Biochemist: The target is a beta-lactamase from Caulobacteraceae: MADAYPGRRDYTVRELLVAAVGVSDNTAADVLMKKIGGPGAVTAWLVGKKVEEIRVDRYERQLQPDSVGMASFRPAWKGTQAYMTAFASVPPETRRKAVAAYLSDPQDTATPRGVLTFLDKLDDGELLSPASKKLLLEMMTETTTGQDRLKAGFPAGSRLAHKTGTARTDLGMNPAVNDVGIVTLPGGRRYAVAVFLSGSTLGDAANEKVVADVARAVTRGIR

The starting minibinder is: MRWAREESSERARKIAELVLKVLEEFVEEEEKRRAERGEDFKLTIWVDLRPDGRWIVRLSLNGEEREFEIDNGVVRVRRPEEEAE

Here is the predicted structure of the unmutated complex.
């Protein structure tokens, strides 16, 4: 496998996928998106596969500042401290209005139907080669994020291939806490489940418990 | 306003319990329908916790969608013209 570590100009696609899928690395996601032609190319690919009602409009480096009322991303914001300093400079009321606008913004959105179609086609082998599908599902199964979300709610012995999404809590509210995936229950039945928790004021641990409790309720209702 | 936060958390917990009960019943009904028809079961859940304590829950199973609003412990089916701006 090609090595893409510091001091090199290239990363392997596999290394970028492991970072983007496994630990939700926004930079890896933006690098991958750029390699395939940007957000519009992602949306066009989805449409070409007949996956509708999912739109990708922004790079993460643009979406994150937009959601809190920051100006366009600046190179000087590289590094956590610099970014947080710029973030803190935005007045609280401006950040509150920006996140409210972000939550109603159709850009970078998906409907339940669109997500279900995507997961269904992925599982059925309609989106990727068999080798690429197997690799992606393995990455999604081995992810270290979201241990207290869907995974915590499904029965022991379940296998879950999933991807979390987590916004930053600000002013007592988290605009998005998500977990989506394909679960195989101990009896072998497979399900696509997607939970989007938006605009929550419950607190981080409680947000994750809501997602886990959804998985518990689904499991009870399947009987 | 510390007591206000504690009261809001308990209210949110009670609302979560109602959402989970509605979800469980919906899944049970659709699993029976799926089993009778031999269809795969696909479920997507969207939960929108509003700052004012309302919960908007969107459920989808094999193209069938339901939307519920839970406000002050009352569950009602939302109609499209009642969606928040």
């Amino acid at each position: 496998m090609a090595d893409a570590y510091p001091g090199r100009r290239d990363y392997t696609v596999r290394e970028l996928l492991v970072a983007a899928v496994g630990v939700s690395d926004n930079t890896a996601a933006d690098v991958l998106m750029k390699k395939i032609g940007g957000p519009g190319a992602v949306t066009a690919w989805l449409v070409g596969k007949k996956v509708e009602e999912i739109r990708v409009d922004r790079y993460e480096r643009q979406l994150q500042p937009d959601s809190v009322g920051m100006a366009s991303f600046r190179p000087a914001w590289k590094g956590t401290q610099a970014y947080m300093t710029a973030f803190a400079s935005v007045p609280p009321e401006t950040r509150r209005k920006a996140v409210a606008a972000y939550l109603s913004d159709p850009q970078d959105t998906a409907t339940p139907r669109g997500v279900l179609t995507f997961l269904d086609k992925l599982d059925d082998g309609e989106l990727l080669s068999p080798a690429s599908k197997k690799l992606l599902l393995e990455m999604m199964t081995e992810t270290t994020t979201g241990q207290d979300r869907l995974k915590a709610g499904f029965p022991a012995g379940s296998r879950l291939a999933h991807k979390t999404g987590t916004a930053r809590t600000d002013l007592g509210m988290n605009p998005a806490v998500n977990d989506v995936g394909i679960v195989t229950l101990p009896g072998g039945r497979r399900y696509a489940v997607a939970v989007f928790l938006s605009g929550s004021t419950l607190g981080d641990a409680a947000n994750e418990k809501v997602v886990a409790d959804v998985a518990r309720a689904v499991t009870r209702g399947i009987r | 306003m510390r007591w206000a936060r504690e009261e809001s958390s308990e209210r949110a917990r009670k609302i979560a319990e109602l959402v989970l009960k509605v979800l469980e019943e919906f899944v049970e009904e659709e699993e029976k329908r799926r089993a009778e028809r031999g269809e795969d079961f696909k479920l997507t859940i969207w939960v929108d916790l509003r700052p004012d304590g309302r919960w908007i829950v969107r459920l989808s199973l094999n193209g069938e969608e339901r939307e519920f609003e839970i406000d002050n412990g009352v569950v009602r089916v939302r109609r499209p013209e009642e969606e928040a701006e």

Structural biologist: All structures and outcomes here are computed rather than measured, so real binding may differ.

Biochemist: What do the binder swaps Val27 to Ile and Trp46 to Met do to the strength of the complex?

Structural biologist: Nothing notable is predicted, so the start remains the parent sequence. In the binder's helix, Ile27 keeps target Gly221 and trades Ile222 for Val218. On its first strand, Met46 covers target Pro112 and Phe196, as tryptophan does, and adds Thr111.

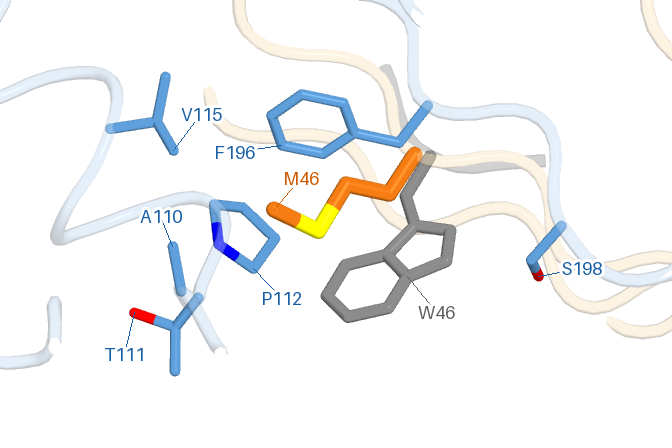
Trp46 to Met, with the old side chain gray, the new one orange, and target residues including Pro112 and Phe196 blue. In every panel, a dashed line is a polar contact in that particular model; the text goes by what most predictions agree on, which may be fewer bonds.

Biochemist: Should Glu24 to Asp, Arg34 to Glu, Lys42 to Val and Ile45 to Thr go into affinity maturation?

Structural biologist: No; they are predicted to undermine binding, and the binder cannot be placed reliably. Valine cannot replace Lys42's salt bridge to target Asp120, and threonine brings polarity where Ile45 meets target Val214. Either might contribute.

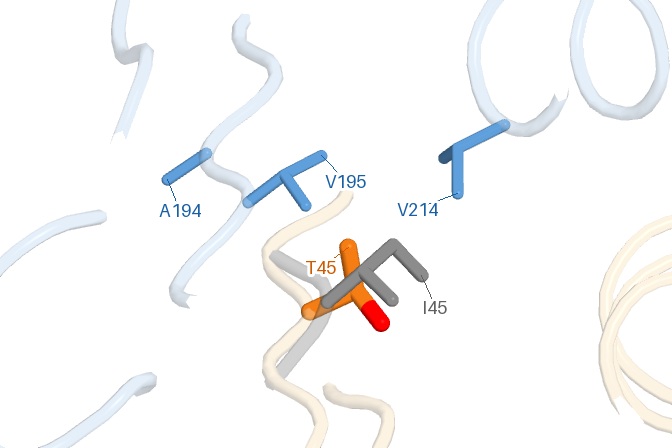
Ile45 to Thr, overlaid on the parent's pose, near target Ala194, Val195 and Val214.

Biochemist: Would Lys42 to Glu with Asp48 to Glu be preferred over the parent sequence?

Structural biologist: No, the parent is expected to bind better. The variant's placement is uncertain, but Glu42 could repel target Asp120, and the longer Glu48 might lose the hydrogen bond to target Ser198.

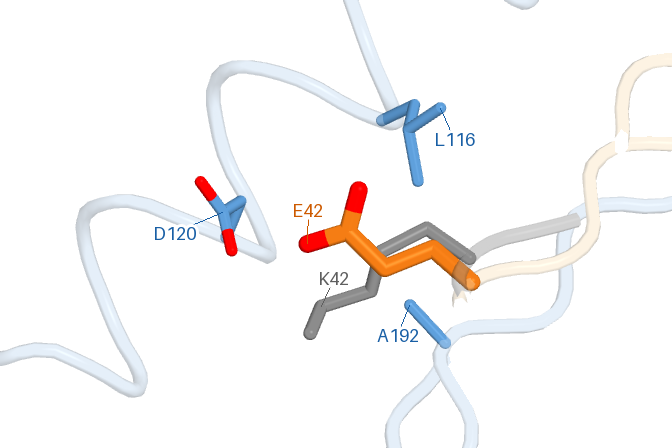
Lys42 to Glu beside target Leu116, Asp120 and Ala192.

Biochemist: How do Arg2 to Glu, Glu31 to Ile, Phe41 to Leu and Val47 to Ile affect the complex?

Structural biologist: They strengthen it in the prediction, and all enter the parent sequence. Ile31 gives up a salt bridge to target Arg189 but extends its packing from Ile222 to Val218 and Gly221, a plausible home for a nonpolar side chain. Leu41 keeps target Tyr191 and adds a backbone hydrogen bond to Ala192. Ile47 preserves valine's contacts, and position 2 stays unengaged. No swap earns the credit alone.

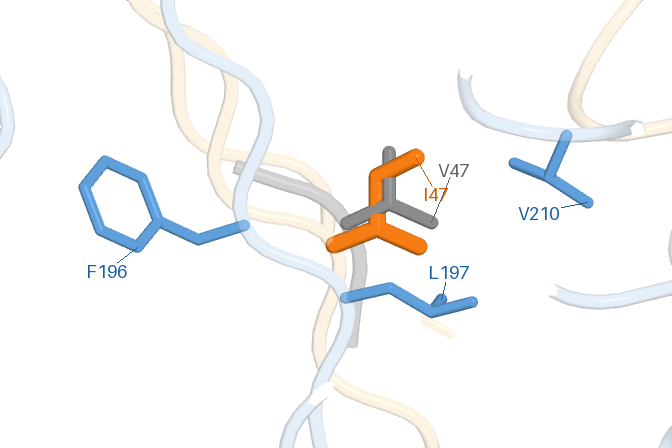
Val47 to Ile beside target Phe196, Leu197 and Val210.

Biochemist: Should we take forward Glu24 to Tyr, Glu28 to Ile, Lys42 to Arg and Ile47 to Val?

Structural biologist: They are optional; predicted binding is about the same, and the parent stays. Both glutamates' salt bridges to target Arg220 disappear, while Arg42 pairs with target Asp123 as well as Asp120, perhaps compensating. Val47 keeps the backbone pairing.

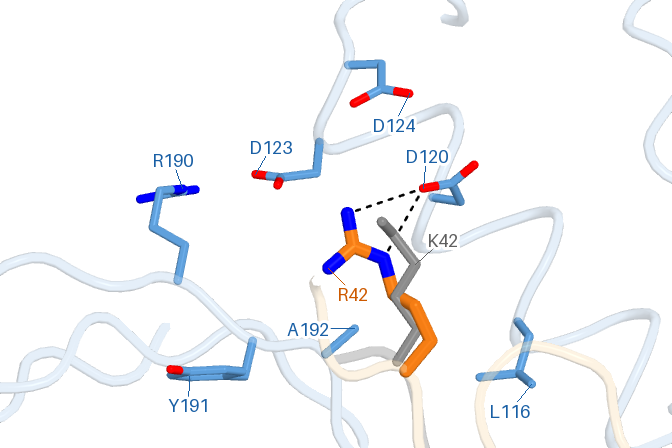
Lys42 to Arg near target Leu116, Asp120 and Asp123.

Biochemist: Would Leu23 to Val engage the target better than the parent sequence?

Structural biologist: No, modelled binding favors the parent. Leu23, in the binder's helix, only grazes target Val214, and valine makes no lasting contact. Shorter reach or valine's lower helix propensity may be responsible.

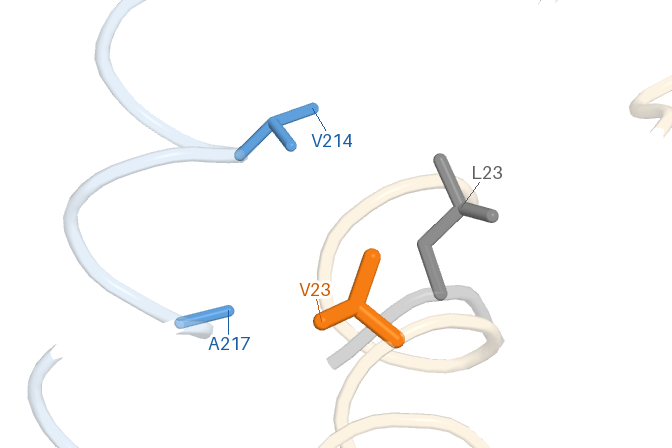
Leu23 to Val near target Val214 and Ala217.

Biochemist: What do Lys42 to Pro and Glu65 to Arg do to binding?

Structural biologist: They are predicted to weaken it greatly, leaving no dependable placement. The original residues form salt bridges with target Asp120 and Arg113, respectively. Proline may also distort the binder's strand, while Arg65 could repel target Arg113.

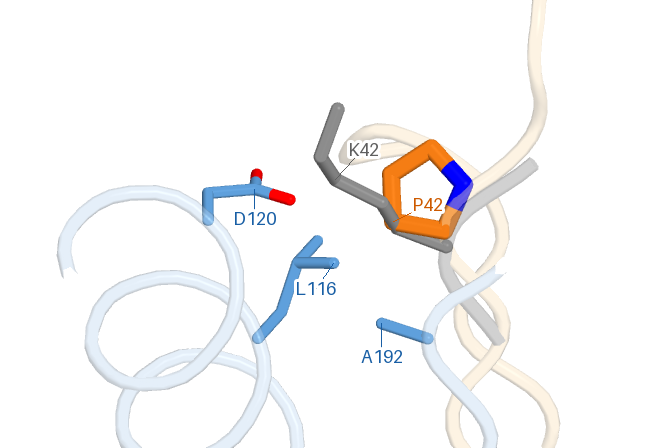
Lys42 to Pro beside target Leu116, Asp120 and Ala192.

Biochemist: Do Gly38 to Asp, Lys42 to Arg, Asp48 to Arg and Leu49 to Ile belong in affinity maturation?

Structural biologist: They are optional; computed binding seems unaffected, so the parent is kept. Asp38, in a binder loop, gains a salt bridge to target Arg189, Arg42 retains target Asp120, and Ile49 adds target Leu197. Arg48 loses the hydrogen bond to target Ser198, so gains and losses may cancel.

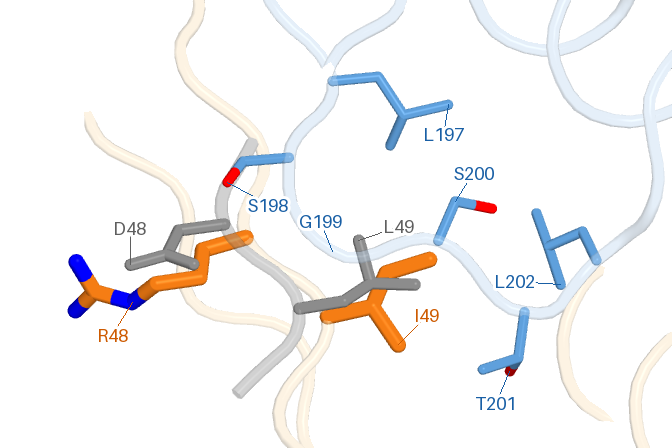
Leu49 to Ile and Asp48 to Arg near target Leu197, Ser198 and Leu202.

Biochemist: Would Leu41 to Ala, Leu43 to His and Leu49 to Phe be preferred to the parent?

Structural biologist: No, the parent is predicted to bind far better, and this variant has no trustworthy pose. All three leucines make backbone hydrogen bonds to the target's strand between Ala192 and Ser198. Shrinking one, making another polar and enlarging the third may unsettle that pairing.

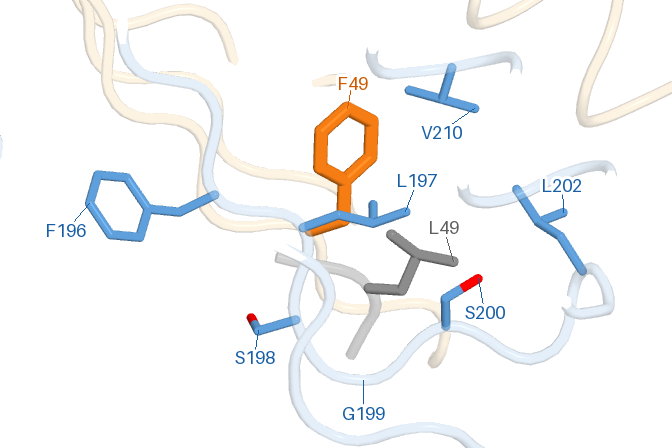
Leu49 to Phe, overlaid on the parent's pose, near target Leu197, Ser200 and Leu202.

Biochemist: How does the complex fare with Ile47 to Thr, Arg58 to Glu and Glu65 to Asp?

Structural biologist: It is expected to be much weaker, and its geometry is unresolved. Threonine probably suits target Leu197 less than isoleucine does, and Asp65 may fall short of target Arg113. Arg58 only brushes target Pro112, so its contacts explain little.

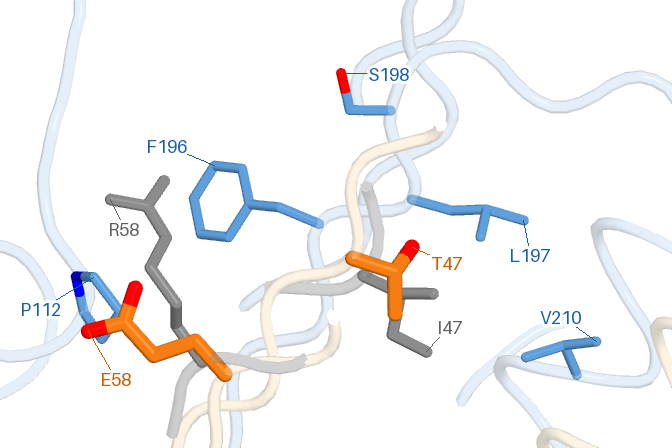
Ile47 to Thr and Arg58 to Glu near target Pro112, Phe196 and Leu197.

Biochemist: Should Val27 to Ile, Ile45 to Val and Leu49 to Ile go forward?

Structural biologist: Yes; predicted binding improves greatly, making this the parent sequence. Ile49 adds target Leu197 while keeping Ser200 and Leu202. Val45 loses target Val214 but retains its backbone bonds, and Ile27 keeps valine's contacts. Beta-branched isoleucine may suit the strand at 49, yet Ile49 and Ile27 each appear in an earlier neutral trial. The contacts don't explain so large a gain.

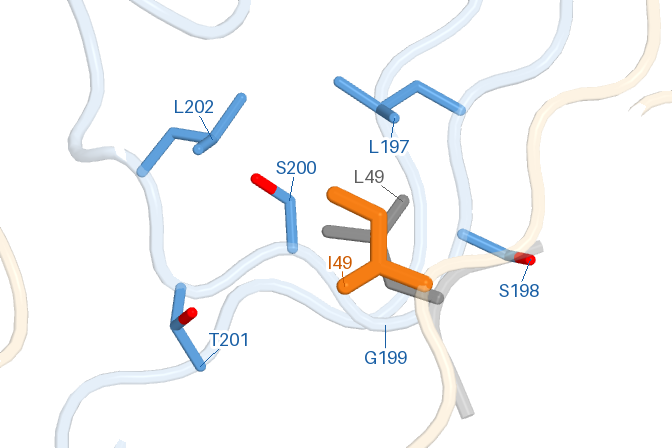
Leu49 to Ile beside target Leu197, Ser200 and Leu202.

Biochemist: Would Thr44 to Ala be preferred over that parent?

Structural biologist: Yes, it is predicted to bind better and is carried forward. Alanine still touches target Pro112 and Leu116, though no longer Ala194 or Phe196. A small nonpolar side chain may let the binder's strand settle more comfortably against this target helix.

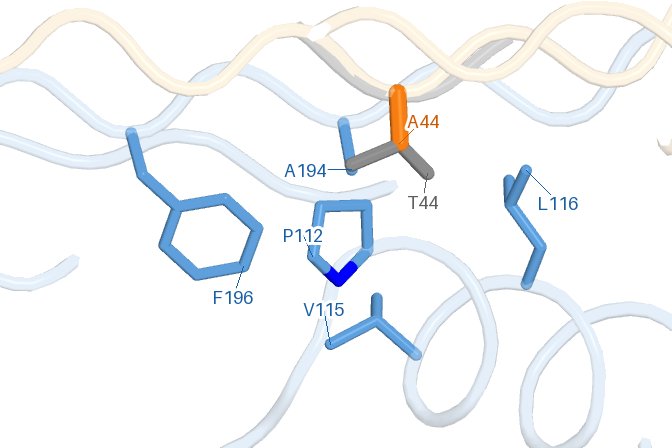
Thr44 to Ala near target Pro112, Leu116 and Phe196.

Biochemist: What do Ile27 to Met, Leu41 to Phe and Glu65 to Ala do to the complex?

Structural biologist: They weaken it, as modelled. Phe41 adds target Val218 and Ile222, but Met27 loses target Ala217 and Val218, and Ala65 cannot pair with target Arg113. The losses may outweigh the added packing.

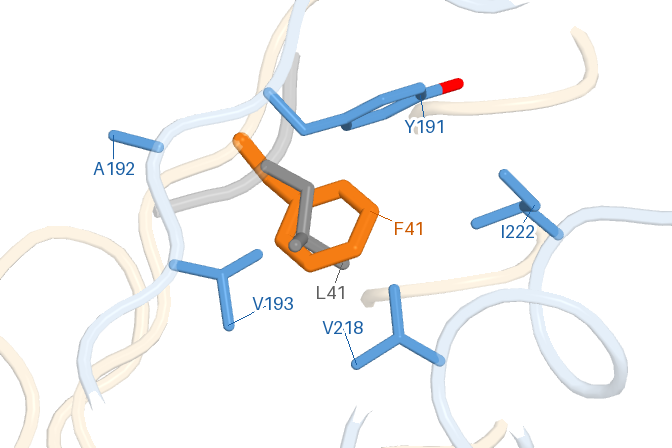
Leu41 to Phe beside target Tyr191, Val218 and Ile222.

Biochemist: Should Leu23 to Tyr enter affinity maturation?

Structural biologist: No; it is expected to undermine binding. Tyrosine reaches target Val218 instead of Val214, while binder Leu20 loses target Val210. The larger ring may disturb how the helices meet.

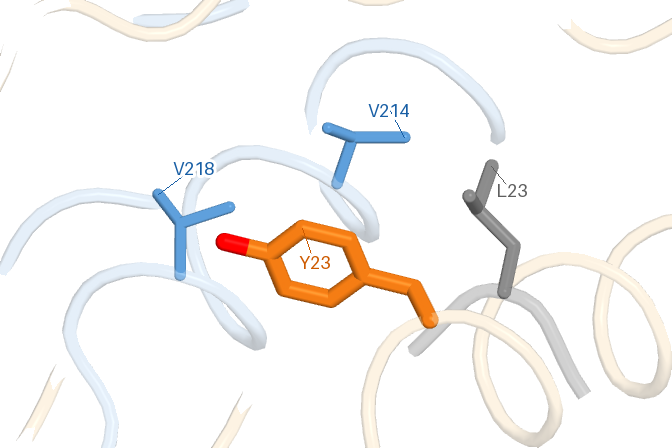
Leu23 to Tyr near target Val214 and Val218.

Biochemist: Would Ala44 to Lys with Ile47 to Leu be preferred for engaging the target?

Structural biologist: No, the parent's predicted binding is far better. Lys44 gains a salt bridge to target Asp120 but leaves Pro112, and the binder shifts. Leu47 loses packing with target Leu197 and hydrogen bonding to Ser198. Bulk at 44 or lost beta-branching at 47 could be responsible.

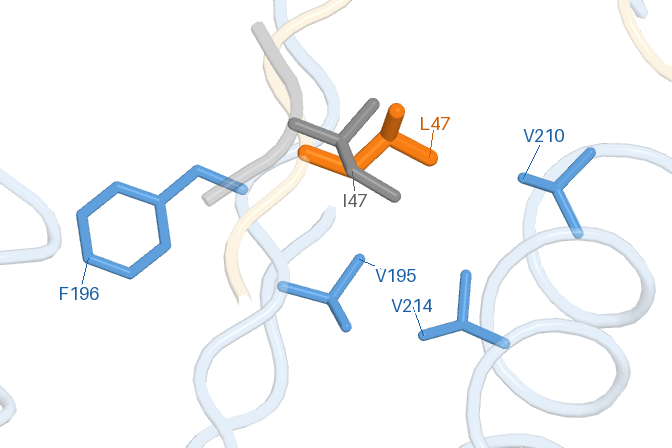
Ile47 to Leu, with the parent overlaid on the new pose, near target Val195, Phe196, Val210 and Val214.

Biochemist: What do Glu28 to Arg and Trp46 to Phe do to the strength of the complex?

Structural biologist: They are predicted to strengthen it, and both are kept. Phe46 retains target Ala110, Thr111, Pro112 and Phe196 and adds Val115. Arg28 loses the salt bridge to target Arg220 and finds no stable partner. A better fit for the smaller ring is plausible, though this trial doesn't isolate it.

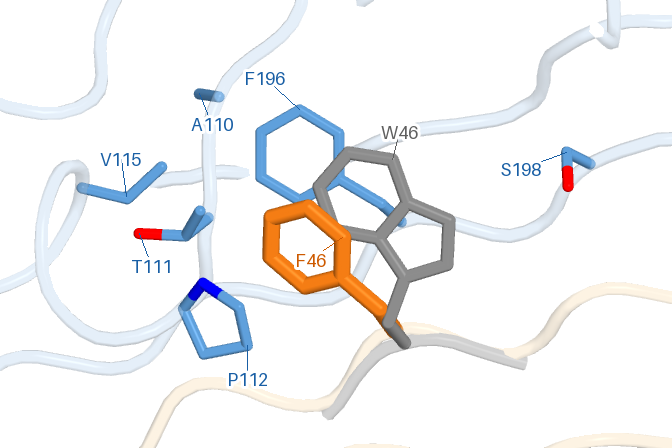
Trp46 to Phe among target Pro112, Val115 and Phe196.

Biochemist: Which design is best overall?

Structural biologist: That last variant, predicted to bind far better than the start: MEWAREESSERARKIAELVLKVLEEFIREEIKRRAERGEDLKLAVFIDIRPDGRWIVRLSLNGEEREFEIDNGVVRVRRPEEEAE

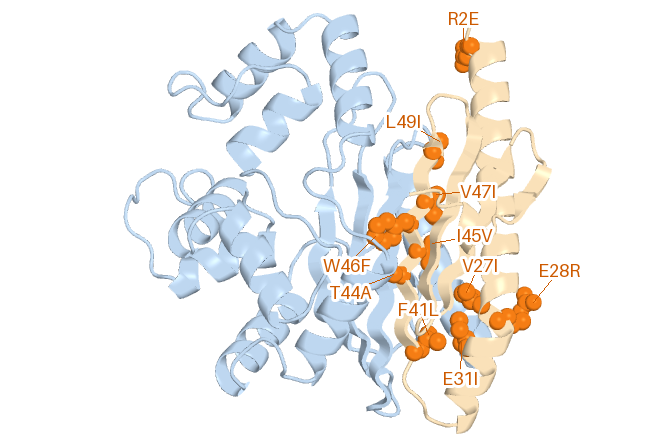
The final complex, with the target pale blue, the binder pale orange and side chains changed from the start as orange spheres.

Biochemist: What does this target want from a binder?

Structural biologist: The predictions favor a binder strand, residues 41 to 49, paired through its backbone with target Ala192, Ala194, Phe196 and Ser198. Along it they favor leucines at 41 and 43 and nonpolar, beta-branched residues at 45, 47 and 49, the latter two against target Leu197. Small Ala44 and aromatic Phe46 cover the patch around target Pro112.

The binder's helix supplies medium-sized aliphatic side chains: Leu20 and Leu23 against target Val214, and Ile31 against target Val218 and Ile222. Complementary charges complete the interface, with lysine or arginine at binder 42 for target Asp120 and glutamate at binder 65 for target Arg113. Salt bridges to target Arg220 look more dispensable.

The predictions disfavor valine or tyrosine at binder 23. Less certainly, because the swaps come in groups, they argue against polar residues at 43, 45 and 47, lysine at 44, leucine at 47, and removing or reversing the charges at 42 and 65.